# Designing a minibinder against a bacterial DUF433 domain-containing protein

Target sequence: MNYLATGYKHIQLDENHVPIIEGSTMKVVELITSHITYGWSPEELHFQYPHVALGKIYSALAYYWDHQTALDSDMKQRLEKVKTLQHQAPQSRITQKLKERGVIS

Starting binder, 90 residues: MSEKEFYEDMLELAEEIQEEMKKHFGDKEIMANNIYALTKVVKKVVEYMYKTEKAEIHEALLFEIFLENPKAAISYIEKFIKELEEILKQ

The two are predicted to dock like this:
Amino acid sequence: MNYLATGYKHIQLDENHVPIIEGSTMKVVELITSHITYGWSPEELHFQYPHVALGKIYSALAYYWDHQTALDSDMKQRLEKVKTLQHQAPQSRITQKLKERGVIS
Amino acid sequence: MSEKEFYEDMLELAEEIQEEMKKHFGDKEIMANNIYALTKVVKKVVEYMYKTEKAEIHEALLFEIFLENPKAAISYIEKFIKELEEILKQ
């Protein structure tokens, strides 16, 4: 894959212009989603994702805040895509068991 | 439901999902359903553990990632089960 530089150390764009953390397959939005959703500090993010160096986590956070509008729009599009795919997923015995255990309604 | 009972229930569900994933790996329709089930269990555990109701976007990202790369779901659920087992040992 030919990745593009972003001007941020540790952050590059993949072939689809999606920001990723260098040396991994983790997308910046994946890390940022955890940060926003759980309120995790950079140290907590490192604890949860120990394969991602703390310096890379700080770069990803900086990248997100500098590109917030574009990345939030990308996350919104991803959520809509997933909702569509989830409505197409077939029902199963496992799904029924999840309902019985209160995991889903 | 006690904390122990909750994690035991989630572990049981995760183990059943793992078996279905292994048994039907390569069947896209069954695997998509197993990935759906996995992301729902993960969401429930995360919301319980961190006392949050804000895991929907995380769930959605995991679902998309695993549909594009089902082998990642296999690796993920193995680690997820080990984490639940560690919680229950405490």

The site had two main parts. Binder helices 1 and 2 met the target's C-terminal stretch around Ile94, Leu98 and Arg101, while helix 3 lay across target Thr33 and Tyr38 and the helix bearing Arg78, Leu79 and Val82. All structures and outcomes here are model predictions, untested by experiment. Each step was compared with the working design, the best one up to that point.

## Helix 3, the loop before it and the periphery

Step 1 was H58K, and predicted affinity rose. The binder's helix 3 histidine had rested against target Thr33 and Tyr38. Lysine kept both and added Thr37, perhaps because its long, flexible chain fitted this surface better than a ring. Lys58 entered the working design.

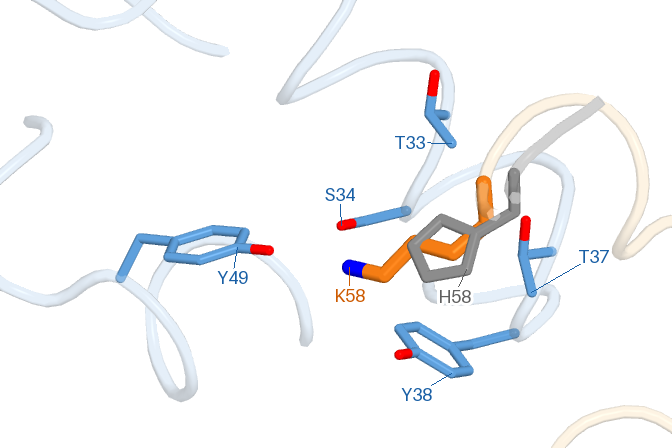
H58K near target Thr33, Thr37 and Tyr38, with the old side chain gray, the new one orange and target residues blue. Here and below, any dashes link polar atoms that lie close in one sampled model; only those that persist from model to model count as bonds in the text.

Step 2, D9N/N33H/K54N, left predicted affinity about level and was not kept. Binder position 9 only grazed target Arg101 either way. In helix 2, His33 gave up asparagine's hydrogen bonds to target Ser92 and Thr95, while loop residue Asn54 still touched Ile36 but lost the backbone hydrogen bond to Thr37. New helix 3 packing on target Val29 and Glu30 may have compensated.

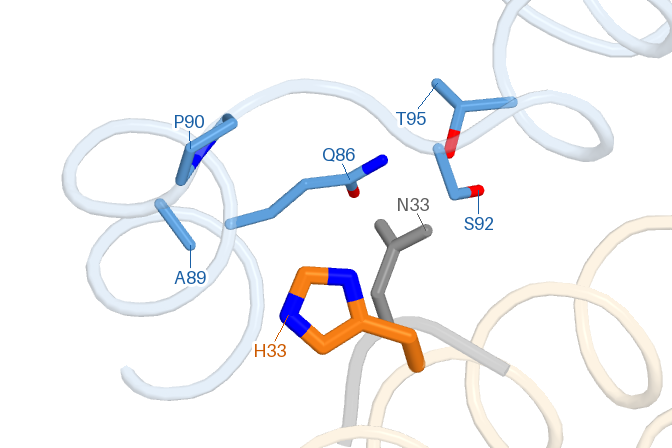
N33H near target Pro90, Ser92 and Thr95.

Step 3 tried E64D, with essentially no predicted effect. The binder's glutamate had both packed and formed a salt bridge with target Arg78. The shorter aspartate lost the packing but paired with Arg78 and Lys81, apparently an even trade. Glu64 stayed.

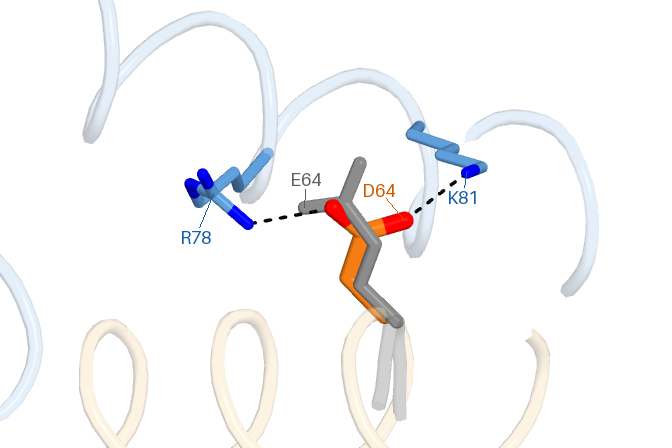
E64D beside target Arg78 and Lys81.

In step 4, E56R was predicted to impair binding severely. Binder Glu56 had lain against target Leu79, and with arginine no reliable bound arrangement emerged. That target helix carries Arg78 and Lys83, so charge repulsion is a plausible cause. The mutation was discarded.

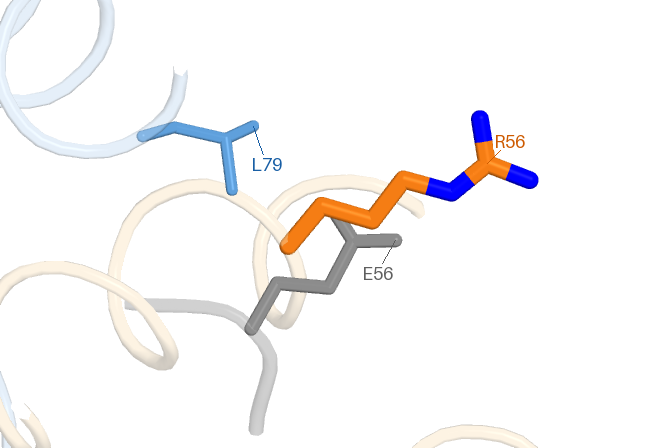
E56R beside target Leu79.

With K54H in step 5, predicted affinity increased. Like lysine, the histidine in this binder loop packed against target Ile36 and hydrogen-bonded through its backbone to Thr37. The unchanged contacts leave the gain unexplained, but His54 was carried forward.

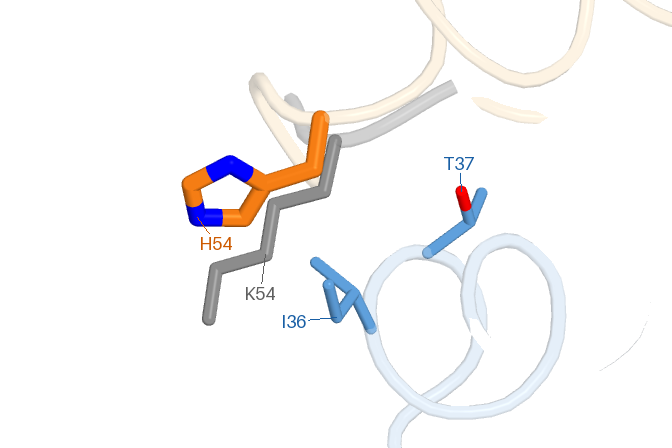
K54H beside target Ile36 and Thr37.

Step 6 combined E16M/K58R/F63Y and was expected to give a much weaker binder. Met16 in helix 1 exchanged a salt bridge with target Lys97 for broader packing. Binder Lys58 had hydrogen-bonded to Ser34 and packed on Thr37 and Tyr38, whereas arginine merely brushed Ile36. Tyr63 kept target Val82 but lost Leu85 and Gln86. Binder Val46 and His54 also lost contacts, suggesting disruption around target Thr37 and Tyr38, though no single mutation can be blamed. All three were dropped.

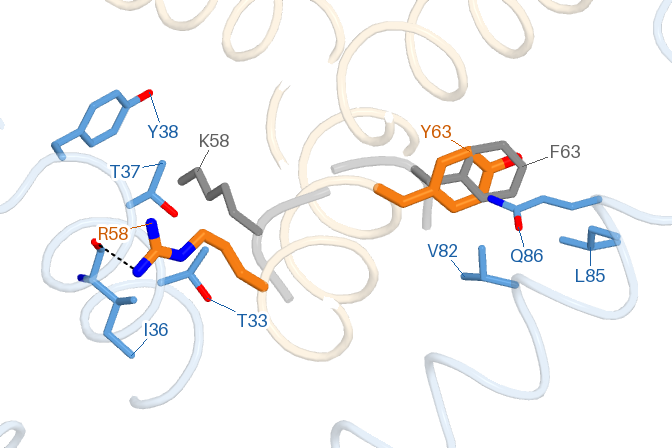
K58R/F63Y near target Ile36, Thr37, Tyr38 and Val82.

Step 7, E64T, made little difference to predicted affinity. Threonine replaced the salt bridges to target Arg78 and Lys81 with packing on both and a hydrogen bond to Arg78, as neighboring contacts shifted. Together with step 3, this suggested that binder position 64 needed no particular length or charge. Glutamate was retained.

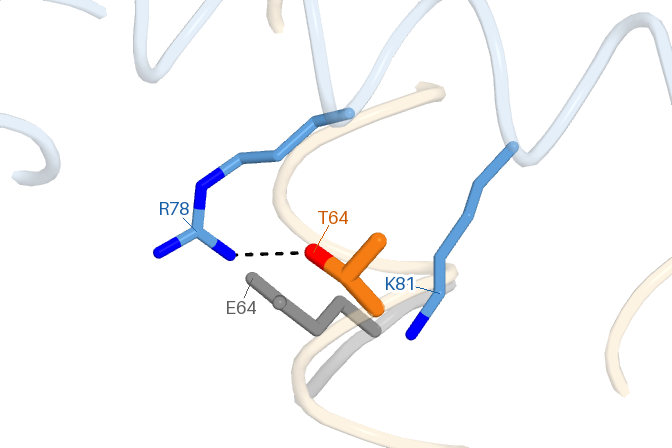
E64T beside target Arg78 and Lys81.

## The helix 1 and 2 face and the Thr37 region

For E20L/I57L in step 8, the predicted effect was positive. Binder Leu20 lost glutamate's salt bridge to target Arg93 but still packed on Ile94, which binder Ala37 now touched too. Leu57 made only light contact with target Thr33, Ile36, Thr37 and Met75, where isoleucine had packed on Thr33 and Met75. A more hydrophobic cover for Ile94 may have helped, but the mutations were not separated. Both were adopted.

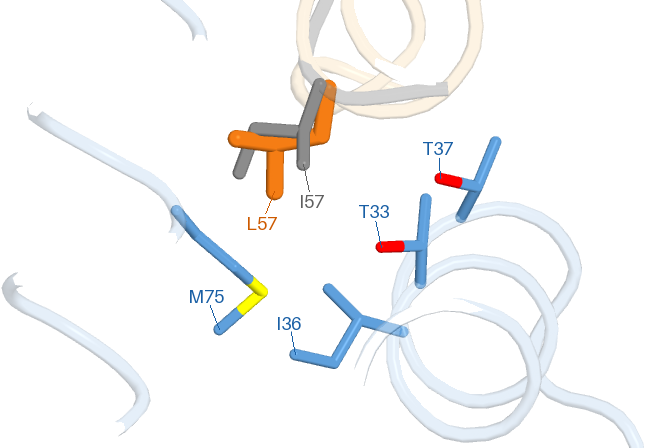
I57L among target Thr33, Ile36, Thr37 and Met75.

Step 9 introduced A55S, and predicted affinity fell sharply. Binder Ala55, early in helix 3, had just grazed target Thr37, and serine made no consistent contact. So small a loss hardly explains the result, although serine's hydroxyl and lower helix propensity might have unsettled the local structure. Alanine stayed.

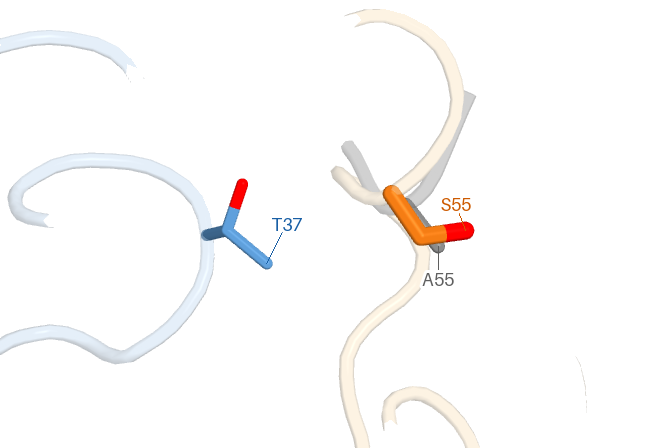
A55S near target Thr37.

Step 10, Y36F, was predicted to be roughly neutral. Either ring at this helix 2 position packed against target Gln86, so the hydroxyl seemed dispensable. The working design kept tyrosine.

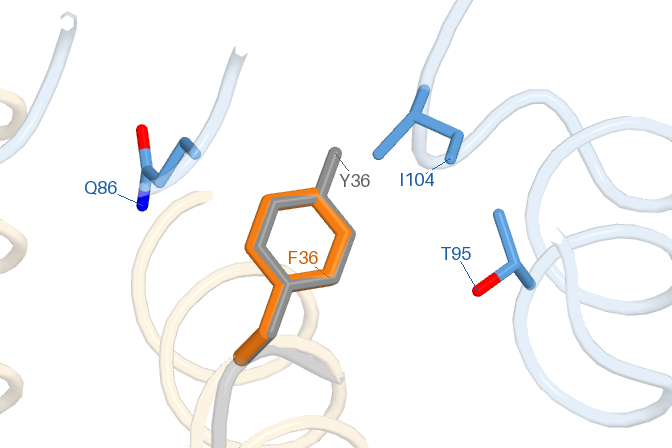
Y36F near target Gln86, Thr95 and Ile104.

Predicted affinity decreased with N34Y/L61Y in step 11. Binder Tyr34 packed on target Ile94, which asparagine had hardly reached, but binder Ala37 lost Leu98. Tyr61 kept leucine's packing on target Glu30 and added a hydrogen bond, yet left Thr33. The bulky rings may have displaced better-fitting contacts, and neither was kept.

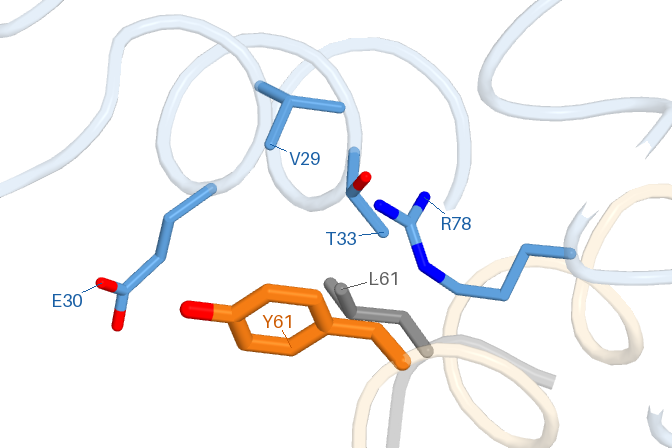
L61Y near target Val29, Glu30, Thr33 and Arg78.

Step 12, E59D/L61R, had a strongly negative predicted effect. Binder Glu59 had hydrogen-bonded to target Gln86, and Leu61 had packed on Glu30 and Thr33, but the variant could not be placed with confidence. A shortened acid might have missed Gln86, or arginine might have fitted poorly near target Arg78. The pair was rejected.

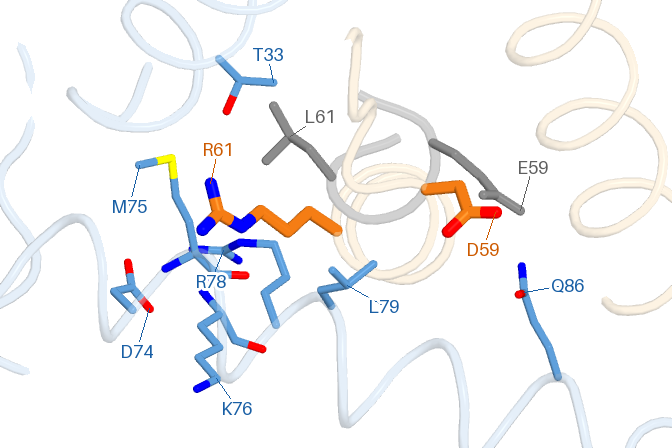
E59D/L61R laid onto the earlier design's pose, near target Thr33, Arg78, Leu79 and Gln86.

Step 13 brought D9N/V46I/T52S, predicted to improve binding. Binder Asn9, like aspartate, scarcely touched target Arg101. Ile46 in helix 2, one carbon larger than valine, added Thr37 to its packing on Tyr38. Loop residue Ser52 preserved threonine's hydrogen bond to the Thr37 backbone and also packed against that residue. A closer fit around target Thr37 is a reasonable inference, though the credit cannot be divided. All three joined the working design.

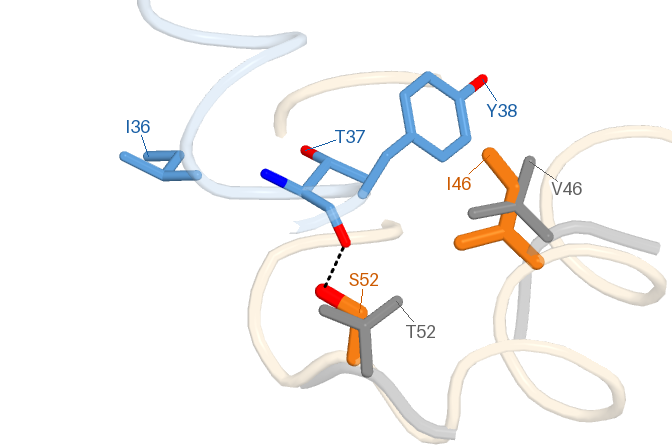
V46I/T52S around target Ile36, Thr37 and Tyr38.

## Along helix 3 and its neighbors

Step 14, F63Y/I65K, was expected to yield a stronger binder. Tyr63 held target Val82 and Gln86 while losing Leu85, and Lys65 only skimmed Glu30, where isoleucine had packed. Binder Leu61 moved from Glu30 to Val29 and Arg78, and Glu64 gained packing on Arg78. Helix 3 may have settled better, with lysine suiting the nearby acid. Both were kept, which showed that Tyr63, also present in step 6, could be accommodated.

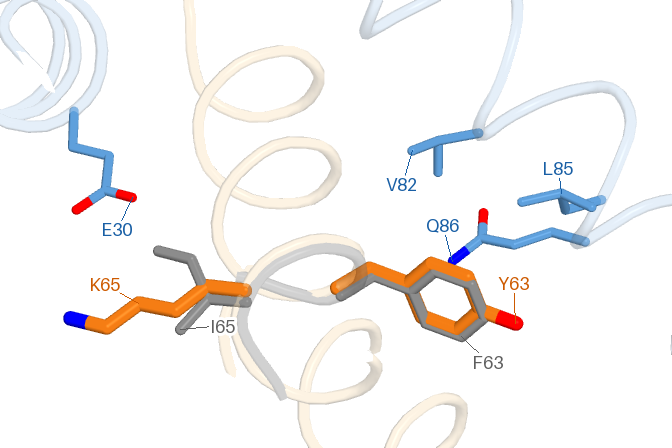
F63Y/I65K near target Glu30, Val82, Leu85 and Gln86.

With V41W/L57M in step 15, predicted affinity fell. Binder Val41 in helix 2 had packed on target Leu98, whereas tryptophan only brushed Val103, and binder Lys40 lost its hydrogen bond to Gln86. Met57 kept target Thr33 and Met75 and added Leu79, and new polar contacts formed with Arg101 and Glu30. Tryptophan's bulk seems the likelier problem, though it was never tried alone. Neither mutation was retained.

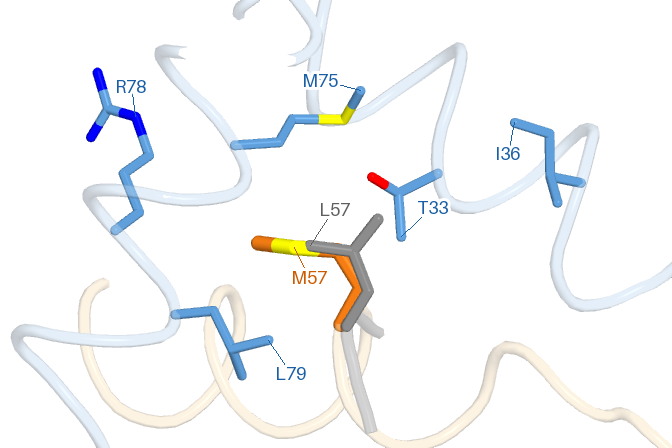
L57M among target Thr33, Met75 and Leu79.

Step 16 was A55T, predicted to impair binding. Threonine grazed target Thr37 as alanine had, but binder Ile46 and Ser52 lost their packing on it, and Lys40 lost its bond to Gln86. The smaller serine had fared badly too, so polarity or helix propensity fits better than bulk alone. Ala55 remained.

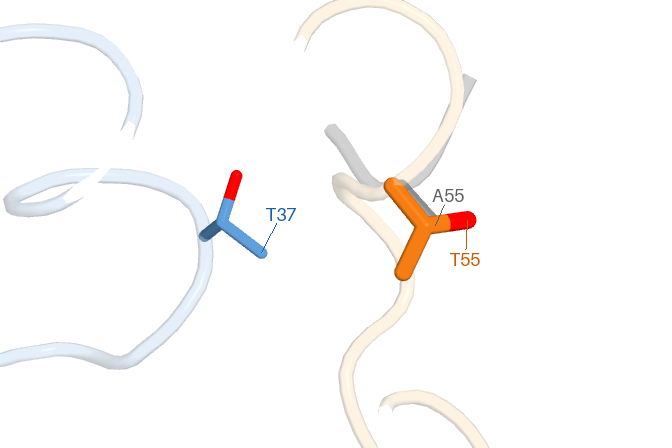
A55T near target Thr37.

In step 17, E68K/Y76R lowered predicted affinity. Reversing the charge at binder position 68 removed a salt bridge with target Lys27, a plausible cause. In helix 4, Arg76 also lost tyrosine's faint contact with target Tyr38, and binder His54 and Glu64 each shed some packing. Both mutations were discarded.

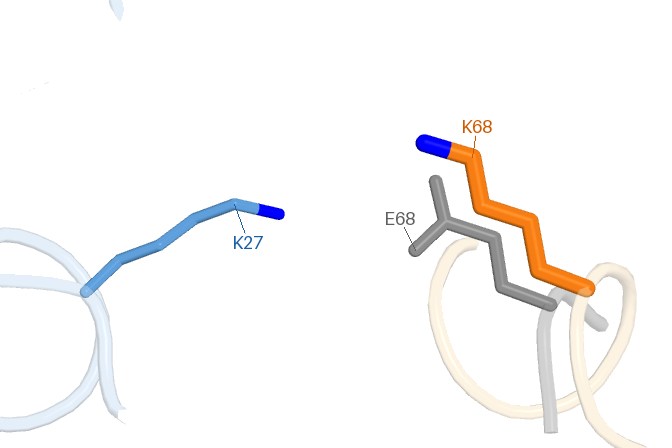
E68K near target Lys27.

## The whole interface

The best design came from step 14 and carried D9N/E20L/V46I/T52S/K54H/I57L/H58K/F63Y/I65K. It was expected to be a much stronger binder than the start, and its interface was modelled with confidence.

Final sequence: MSEKEFYENMLELAEEIQELMKKHFGDKEIMANNIYALTKVVKKVIEYMYKSEHAELKEALLYEKFLENPKAAISYIEKFIKELEEILKQ

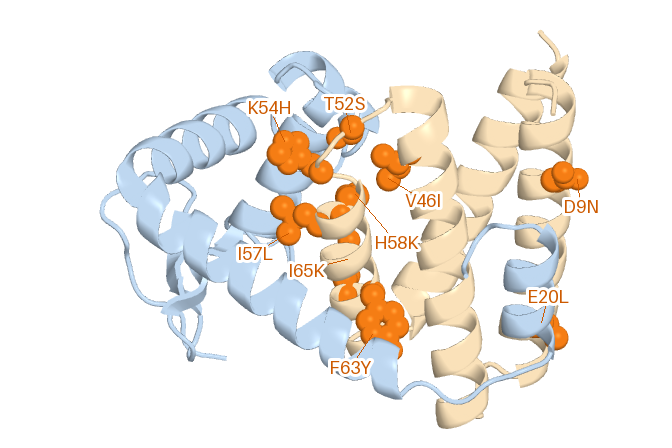
The final complex, with the target pale blue, the binder pale orange and side chains that differ from the start as orange spheres.

The predictions favored close packing around target Thr37 and Tyr38 by binder Ile46, Ser52, His54 and Lys58, with Lys58 also hydrogen-bonding to Ser34. Only Lys58 and His54 earned their predicted gains as single mutations. Modest nonpolar side chains at binder positions 13, 17, 20, 37 and 41 covered target Ile94 and Leu98. Leucines at 57 and 61 sat against target Thr33, and aromatic rings at 36 and 63 met Gln86.

The favored design also set acids against the target's basic residues: binder Glu12 with Arg101, Glu16 with Lys97, Glu56 with Lys83 and Glu68 with Lys27. Position 64 was more forgiving, accepting aspartate or threonine.

The clearest things to avoid, on these predictions, were arginine at binder position 56 and serine or threonine in place of Ala55. Arginine at 58, tyrosine or arginine at 61, tryptophan at 41 and lysine at 68 also looked unfavorable, though each was tried only alongside other mutations.